# Nanobody variants against DNA-directed RNA polymerase subunit Rpo11 (DPANN group)

Target sequence: MEANILKTGDKNELKVEFSEKDEGFLNLIKTALWAQSETEMAGFKMDHPTAGKPIFTLKVKPGKDAKKVWNSALDSVSEQLDSFGKDVKKLK

Starting nanobody, numbered sequentially: QVQLQESGGGLVQAGGSLTLSCAVSGLTFSLKNMGWFRQAPGKEREFVAAIYLRIGLTYYTDSVKGRFTISRDNAKNTVFLQMNSLKPEDTAVYYCAALREASIFKFIEGNDADYWGQGTQVTVSS

Predicted structure:
Amino acid sequence: MEANILKTGDKNELKVEFSEKDEGFLNLIKTALWAQSETEMAGFKMDHPTAGKPIFTLKVKPGKDAKKVWNSALDSVSEQLDSFGKDVKKLK
Amino acid sequence: QVQLQESGGGLVQAGGSLTLSCAVSGLTFSLKNMGWFRQAPGKEREFVAAIYLRIGLTYYTDSVKGRFTISRDNAKNTVFLQMNSLKPEDTAVYYCAALREASIFKFIEGNDADYWGQGTQVTVSS
Repeated sequence: MEANILKTGDKNELKVEFSEKDEGFLNLIKTALWAQSETEMAGFKMDHPTAGKPIFTLKVKPGKDAKKVWNSALDSVSEQLDSFGKDVKKLK
Repeated sequence: QVQLQESGGGLVQAGGSLTLSCAVSGLTFSLKNMGWFRQAPGKEREFVAAIYLRIGLTYYTDSVKGRFTISRDNAKNTVFLQMNSLKPEDTAVYYCAALREASIFKFIEGNDADYWGQGTQVTVSS
């Protein structure tokens, strides 16, 4: 899946456009973002019900860096996927 | 600890295609992102493409969207850049790069990485 970083003008805001509607993956990111205390708004929306690309919007507390919060969320999702893979390989 | 080695560069006519490869060796388990940068003579190095290795999430600079594709072969610890519809302005030394962090913004905005390859020359003639 391809991601495109959209310009926002504010350090506490980040918008990411995704090439496909993978709601399972986007919800993993959303959950990881809301686990962080800096998060004030996190979610994704389609511009059109059937034709648009999802745009994920993150807003964090004023004076905080949305990119740092985003990176922490991706790291968390990645670690969950790595942990699941290791548990499957450790049968017994 | 991590070593990156590019290959696949060369001379190609405009409109042609090339595939670059980056072989990764050493302590590769710590890597979270890999990508490609390029530097034309007399210009600053610029970000081209990246992939978040575990998730498969990809990023491209605007000038290569729809023409370049980044991919990975996990079995061989190799990252690829498929370059199609090549233009003379794509002429540059192409560098493979890697990050231990999830932070793609070190690539895109920082123009920086934890590990760099030696570079491979791509020349696109008109």

All structures and binding outcomes here were computed, not measured.

## p.Arg54Pro + p.Thr58Gln + p.Phe105Leu

In CDR2, Arg54 formed a salt bridge with target Asp82, and Thr58 made backbone hydrogen bonds to target Met1 and Ala3. Phe105 in CDR3 lay against target Ile5, Leu14, Lys67, Trp70 and Asn71.

The variant showed a large loss of predicted affinity. It could not be placed reliably on the target. Removing a charge, constraining the backbone with proline and losing an aromatic ring could each have contributed.

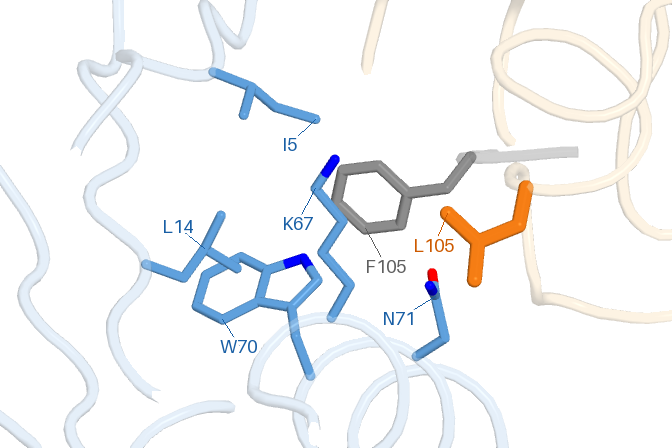
p.Phe105Leu beside target Ile5, Leu14, Lys67, Trp70 and Asn71, with the old side chain gray, the new one orange and the target blue. These views use one predicted model apiece and draw its polar contacts as dashes; some don't hold up in repeat predictions, and the text doesn't count them.

## p.Ile55Lys + p.Thr58Val + p.Phe105Leu

Ile55 in CDR2 touched target Phe25, while Thr58 paired with the target's first strand and Phe105 covered the patch around target Trp70.

Incorporating these mutations was predicted to reduce affinity sharply. No dependable binding mode emerged. Lysine probably suited the nonpolar Phe25 surface poorly, although p.Phe105Leu was again a suspect.

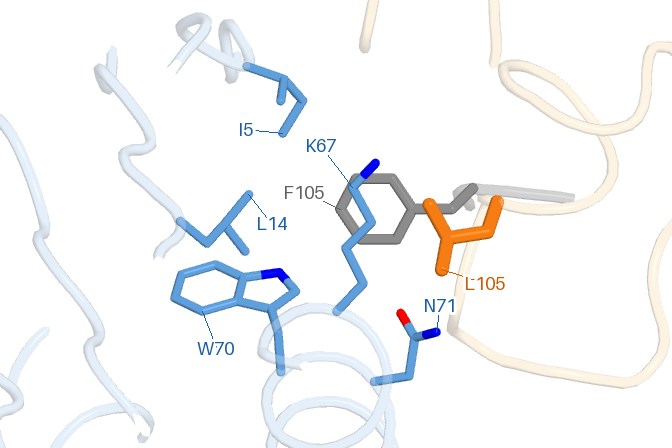
p.Phe105Leu, overlaid on the earlier design's pose, with target Ile5, Leu14, Lys67, Trp70 and Asn71.

## p.Tyr52Phe + p.Arg54Tyr + p.Leu57Trp

In CDR2, Tyr52 rested on target Leu74 and Ser78, Arg54 paired with target Asp82, and Leu57 met target Met1, Ala3 and Phe18.

Predicted recognition of the target was about equal to that of the parent sequence, which was retained. Phe52 kept only Leu74, and Tyr54 lay against Ser78 and Asp82 without a salt bridge. Trp57 reached target Met1, Phe18, Leu26, Ile29, Trp70 and Leu74, so added hydrophobic contact may have offset the lost charge pair.

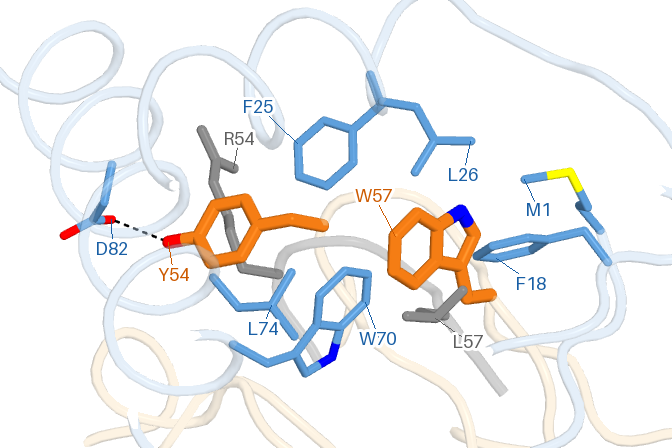
p.Leu57Trp and p.Arg54Tyr with target Met1, Phe18, Phe25, Leu26, Trp70, Leu74 and Asp82.

## p.Lys32Arg + p.Thr58Gly + p.Ser103Tyr

Lys32 in CDR1 formed a salt bridge with target Asp75, Thr58 bonded to the target backbone, and Ser103 in CDR3 hydrogen-bonded to target Asn71.

With these mutations made, binding was predicted to be poorer. Arg32 held no stable contact, and Tyr103 leaned on target Lys67, Lys68 and Asn71 without the hydrogen bond. Gly58 kept its backbone bonds. The lost polar contacts were a plausible cause.

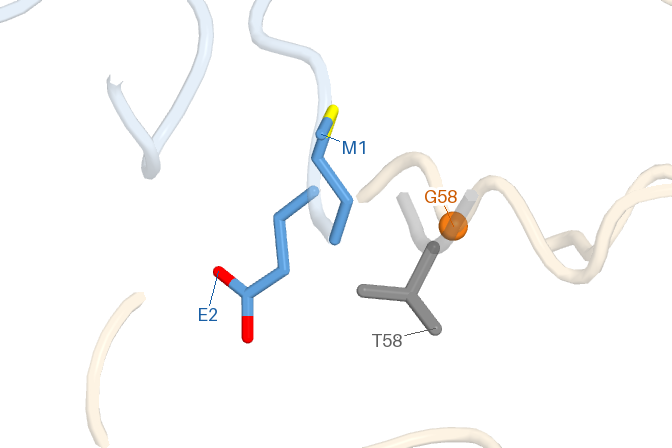
p.Thr58Gly near target Met1 and Glu2.

## p.Thr58Asn + p.Tyr59Gln + p.Glu109Phe

Next to the strand-pairing Thr58, Tyr59 covered target Ala3 and Ile5. Glu109 in CDR3 formed a salt bridge with target Lys67.

On this prediction, the mutations made binding much weaker. The complex had no trustworthy arrangement, perhaps because an aromatic contact and a charge pair were removed together.

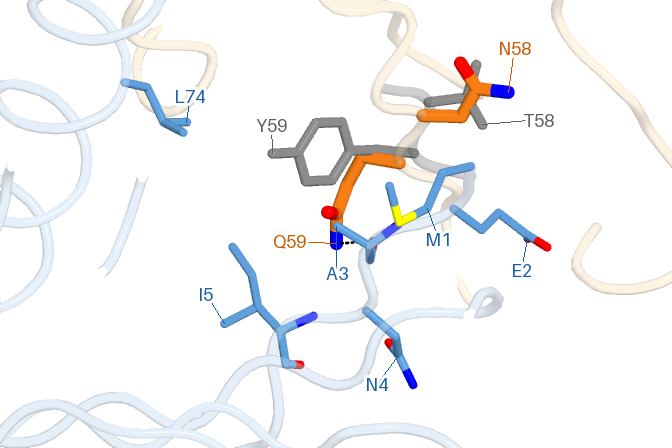
p.Thr58Asn and p.Tyr59Gln with target Met1 through Ile5 and Leu74.

## p.Tyr52Arg + p.Ile55Leu + p.Leu57Ile

Tyr52 touched target Leu74 and Ser78, Ile55 touched target Phe25, and Leu57 touched target Met1, Ala3 and Phe18.

The variant gave a gain in predicted affinity and became the parent sequence. Arg52 formed a salt bridge with target Asp75 and a hydrogen bond to Ser78. Leu55 spread across target Phe25, Leu74, Val77 and Ser78, Ile57 shifted to Phe25, and binder Gly56 gained a backbone bond to Met1. Charge complementarity and fuller packing against the helices probably helped, though no mutation was tested alone.

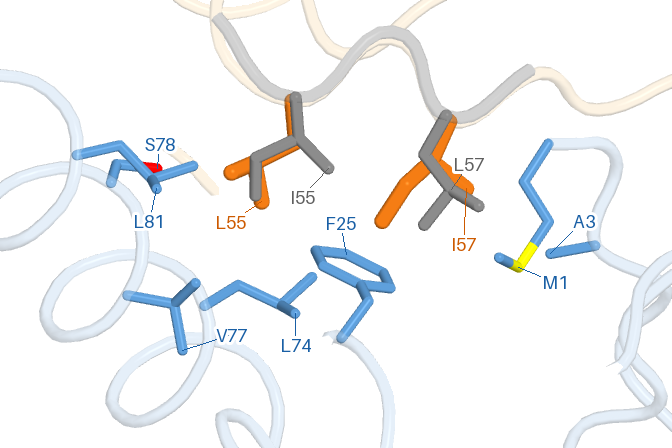
p.Ile55Leu and p.Leu57Ile with target Met1, Ala3, Phe25, Leu74, Val77, Ser78 and Leu81.

## p.Ile57Phe + p.Tyr59Trp + p.Ser103Trp

Ile57 sat against target Phe25, Tyr59 against target Ala3 and Ile5, and Ser103 bonded to target Asn71.

Incorporating these aromatics was predicted to lower affinity greatly, and the nanobody's position became uncertain. Their combined bulk may have crowded the interface, although position 57 had accommodated tryptophan in another background.

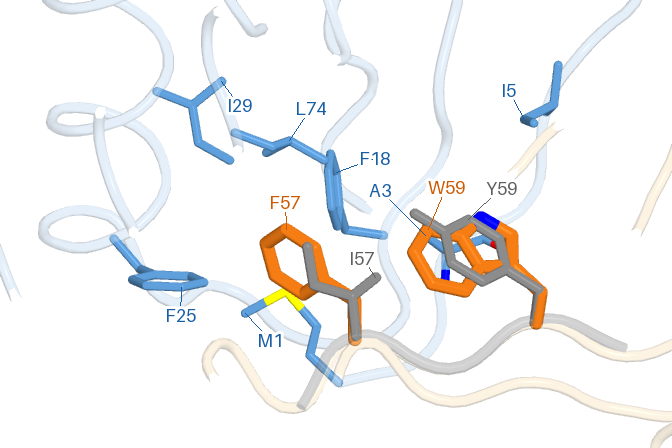
p.Ile57Phe and p.Tyr59Trp with target Met1, Ala3, Ile5, Phe18, Phe25, Ile29 and Leu74.

## p.Arg54Ile + p.Ile57Val + p.Ser103Asn

Besides its salt bridge to target Asp82, Arg54 now touched target Ser78 and Leu81 and bonded to the Leu81 backbone. Ile57 met target Phe25, and Ser103 met target Asn71.

Modelled recognition was poorer than in the parent sequence. Val57 and Asn103 kept their partners, but Ile54 offered only packing against Ser78 and Asp82, and binder Gly56 lost its backbone bond. The missing polar interactions probably mattered.

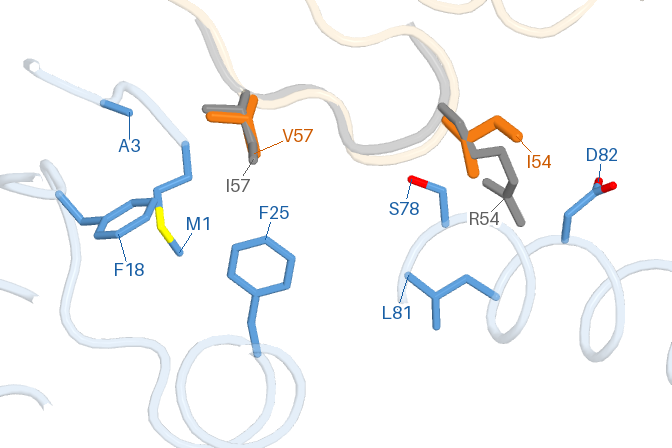
p.Ile57Val and p.Arg54Ile with target Met1, Ala3, Phe18, Phe25, Ser78, Leu81 and Asp82.

## p.Arg54Ile + p.Ile57Leu + p.Phe105Tyr

Arg54 paired with target Asp82, Ile57 touched target Phe25, and Phe105 contacted target Ile5, Leu14 and Lys67.

With these substitutions, binding was expected to be far poorer. Ile54 again lacked the salt bridge, while Leu57 added target Met1 and Phe18. Tyr105 kept Ile5 and Lys67 but lost Leu14, suggesting that its hydroxyl fitted this largely nonpolar site badly.

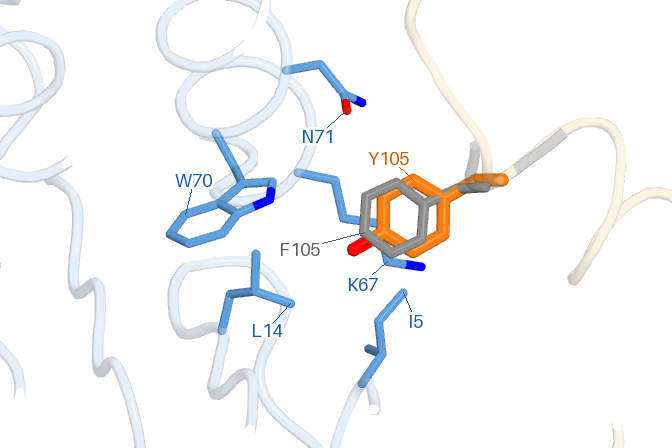
p.Phe105Tyr with target Ile5, Leu14, Lys67, Trp70 and Asn71.

## p.Lys32Tyr + p.Thr58Ile + p.Tyr59Met

Lys32 paired with target Asp75, while Thr58 and Tyr59 ran along the target's first strand.

The prediction made binding much weaker. Tyr32 had no lasting contact, but Ile58 kept the backbone bonds and Met59 still touched target Ala3 and Ile5. The lost salt bridge and the exchange of a flat ring for a flexible chain may both have been costly.

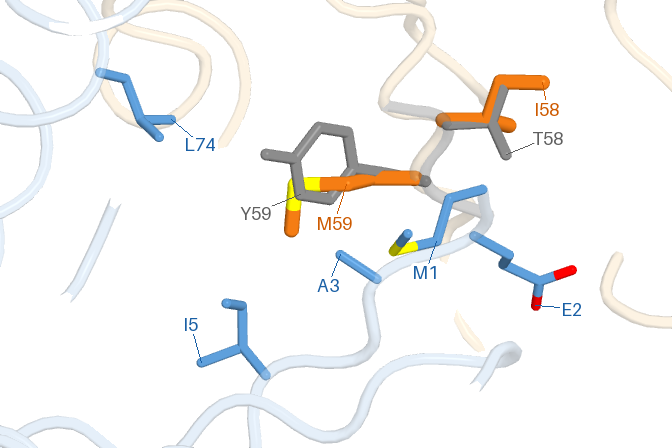
p.Thr58Ile and p.Tyr59Met with target Met1, Glu2, Ala3, Ile5 and Leu74.

## p.Ile57Thr + p.Tyr59Met + p.Glu109Asp

Ile57 contacted target Phe25, Tyr59 covered target Ala3 and Ile5, and Glu109 paired with target Lys67.

The variant showed a large predicted affinity loss, with no credible docking arrangement. Threonine put a hydroxyl at a hydrophobic contact, methionine removed the ring, and the shorter aspartate may have struggled to reach Lys67.

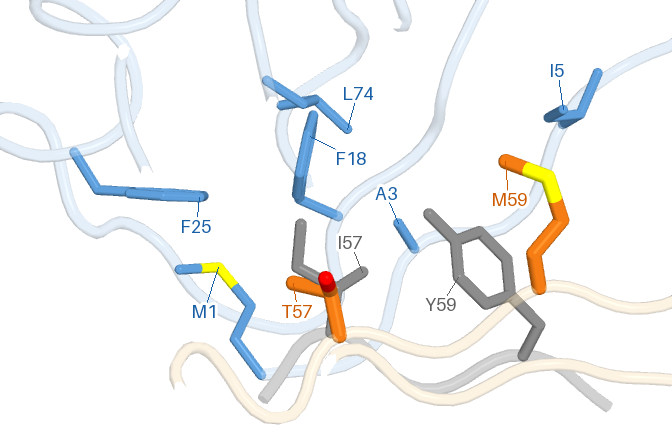
p.Ile57Thr and p.Tyr59Met with target Met1, Ala3, Ile5, Phe18, Phe25 and Leu74.

## p.Asn33Ile + p.Ala102Ser + p.Ser103Asp

Asn33 in CDR1 had no stable target contact. In CDR3, Ala102 only grazed target Asn71 and Asp75, and Ser103 bonded to Asn71.

Incorporating these mutations was predicted to boost affinity, and they were carried forward. Ser102 hydrogen-bonded to Asp75, Asp103 kept the Asn71 bond, and Ile33 made no steady contact. Binder Arg52 exchanged its bonds to Asp75 and Ser78 for a bond to Asn71 and packing against target Leu74. The reorganized polar network may explain the gain.

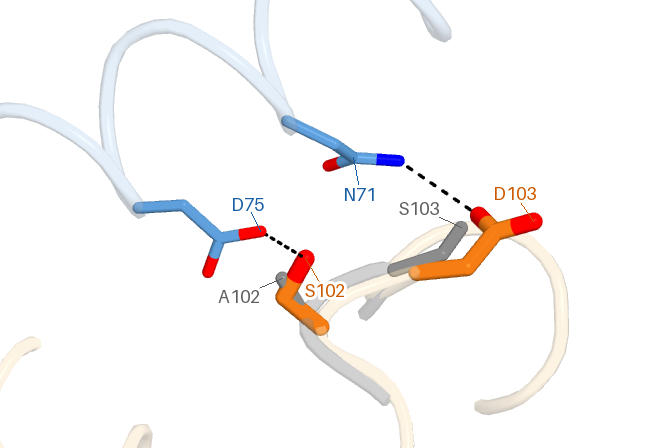
p.Ala102Ser and p.Ser103Asp with target Asn71 and Asp75.

## p.Gly56Thr + p.Thr58Phe + p.Asp103Asn

Gly56 brushed target Met1, Thr58 bonded to the backbone of target Met1 and Ala3, and Asp103 bonded to target Asn71.

Predicted recognition roughly matched that of the parent sequence, which stayed in place. Thr56 remained peripheral, Phe58 kept the backbone bonds and added target Glu2, and Asn103 held Asn71. Binder Arg52 returned to target Asp75 and Ser78 as Lys32 lost its salt bridge, so the changes may have balanced out.

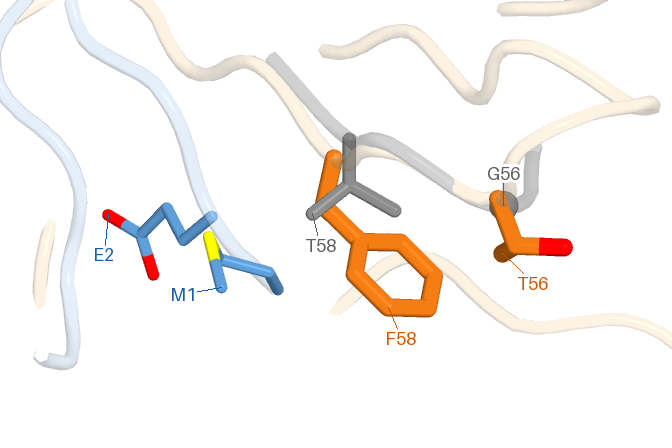
p.Thr58Phe and p.Gly56Thr near target Met1 and Glu2.

## p.Leu55Ser + p.Gly56Ala + p.Asp103Thr

Leu55 nestled among target Phe25, Leu74, Val77 and Ser78. Gly56 skimmed target Met1, and Asp103 bonded to target Asn71.

Once these mutations were made, binding was expected to be much poorer. No reliable complex was obtained. Serine was probably too small and polar to replace Leu55, though the other mutations could have contributed.

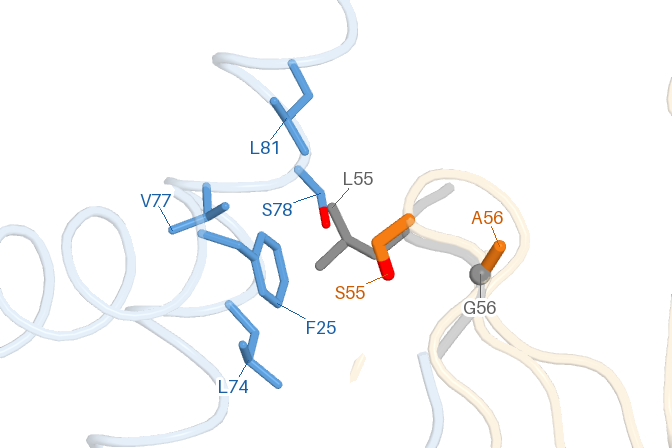
p.Leu55Ser and p.Gly56Ala with target Phe25, Leu74, Val77, Ser78 and Leu81.

## p.Arg100Pro + p.Glu101Asp + p.Gly110Arg

None of these CDR3 residues was in steady contact with the target.

On this prediction, the mutations made binding stronger, and the variant became the parent sequence. The new residues also lacked stable contacts, so contacts did not explain the gain. Adding proline and removing glycine might have stiffened the loop.

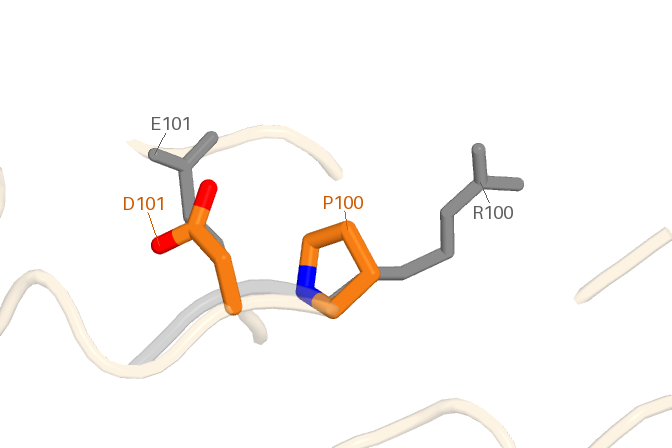
p.Arg100Pro and p.Glu101Asp, with no target residue close enough to draw.

## p.Gly56Phe + p.Asp103Val + p.Phe105Leu

Gly56 lay at the edge of target Met1, Asp103 bonded to target Asn71, and Phe105 contacted target Ile5, Leu14, Lys67, Trp70 and Asn71.

The variant suffered a large loss of predicted affinity and could not be positioned with confidence. Valine's side chain could not hydrogen-bond, and leucine probably filled the Phe105 site incompletely.

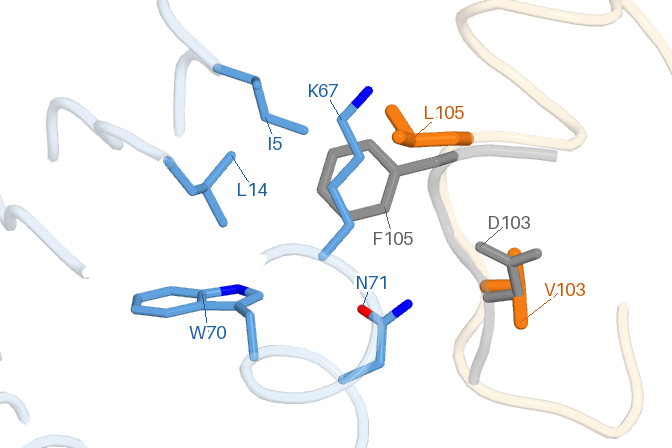
p.Phe105Leu and p.Asp103Val with target Ile5, Leu14, Lys67, Trp70 and Asn71.

## Final design and target preferences

The best design carried p.Asn33Ile + p.Tyr52Arg + p.Ile55Leu + p.Leu57Ile + p.Arg100Pro + p.Glu101Asp + p.Ala102Ser + p.Ser103Asp + p.Gly110Arg. Its predicted binding was far better than the start's, with a confidently modelled interface.

Final sequence: QVQLQESGGGLVQAGGSLTLSCAVSGLTFSLKIMGWFRQAPGKEREFVAAIRLRLGITYYTDSVKGRFTISRDNAKNTVFLQMNSLKPEDTAVYYCAALPDSDIFKFIERNDADYWGQGTQVTVSS

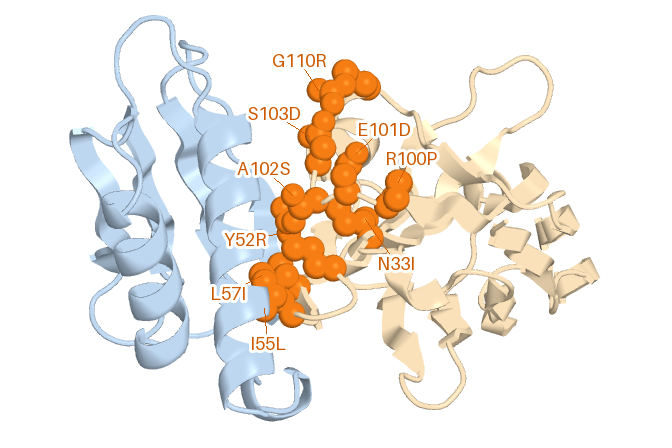
The final complex, with the target pale blue, the binder pale orange and side chains that differ from the start as orange spheres.

The predictions favored a hydrophobic center: binder Leu55 and Ile57 against target Phe25, Tyr59 over target Ala3 and Ile5, and Phe105 beside target Leu14 and Trp70. Position 58 paired with the target strand through its backbone, which several side chains allowed.

Around that center, they favored complementary charges, with binder Lys32, Arg54 and Glu109 facing target Asp75, Asp82 and Lys67, respectively. Binder Arg52 and small hydrogen-bonding residues at 102 and 103 suited target Asn71 and Asp75.

Replacing Tyr59, Phe105 or Glu109, putting polar residues at 55 or 57, or placing large aromatics at 103 always accompanied weaker predicted binding. Because mutations were tested in combination, each single-position preference remained an inference.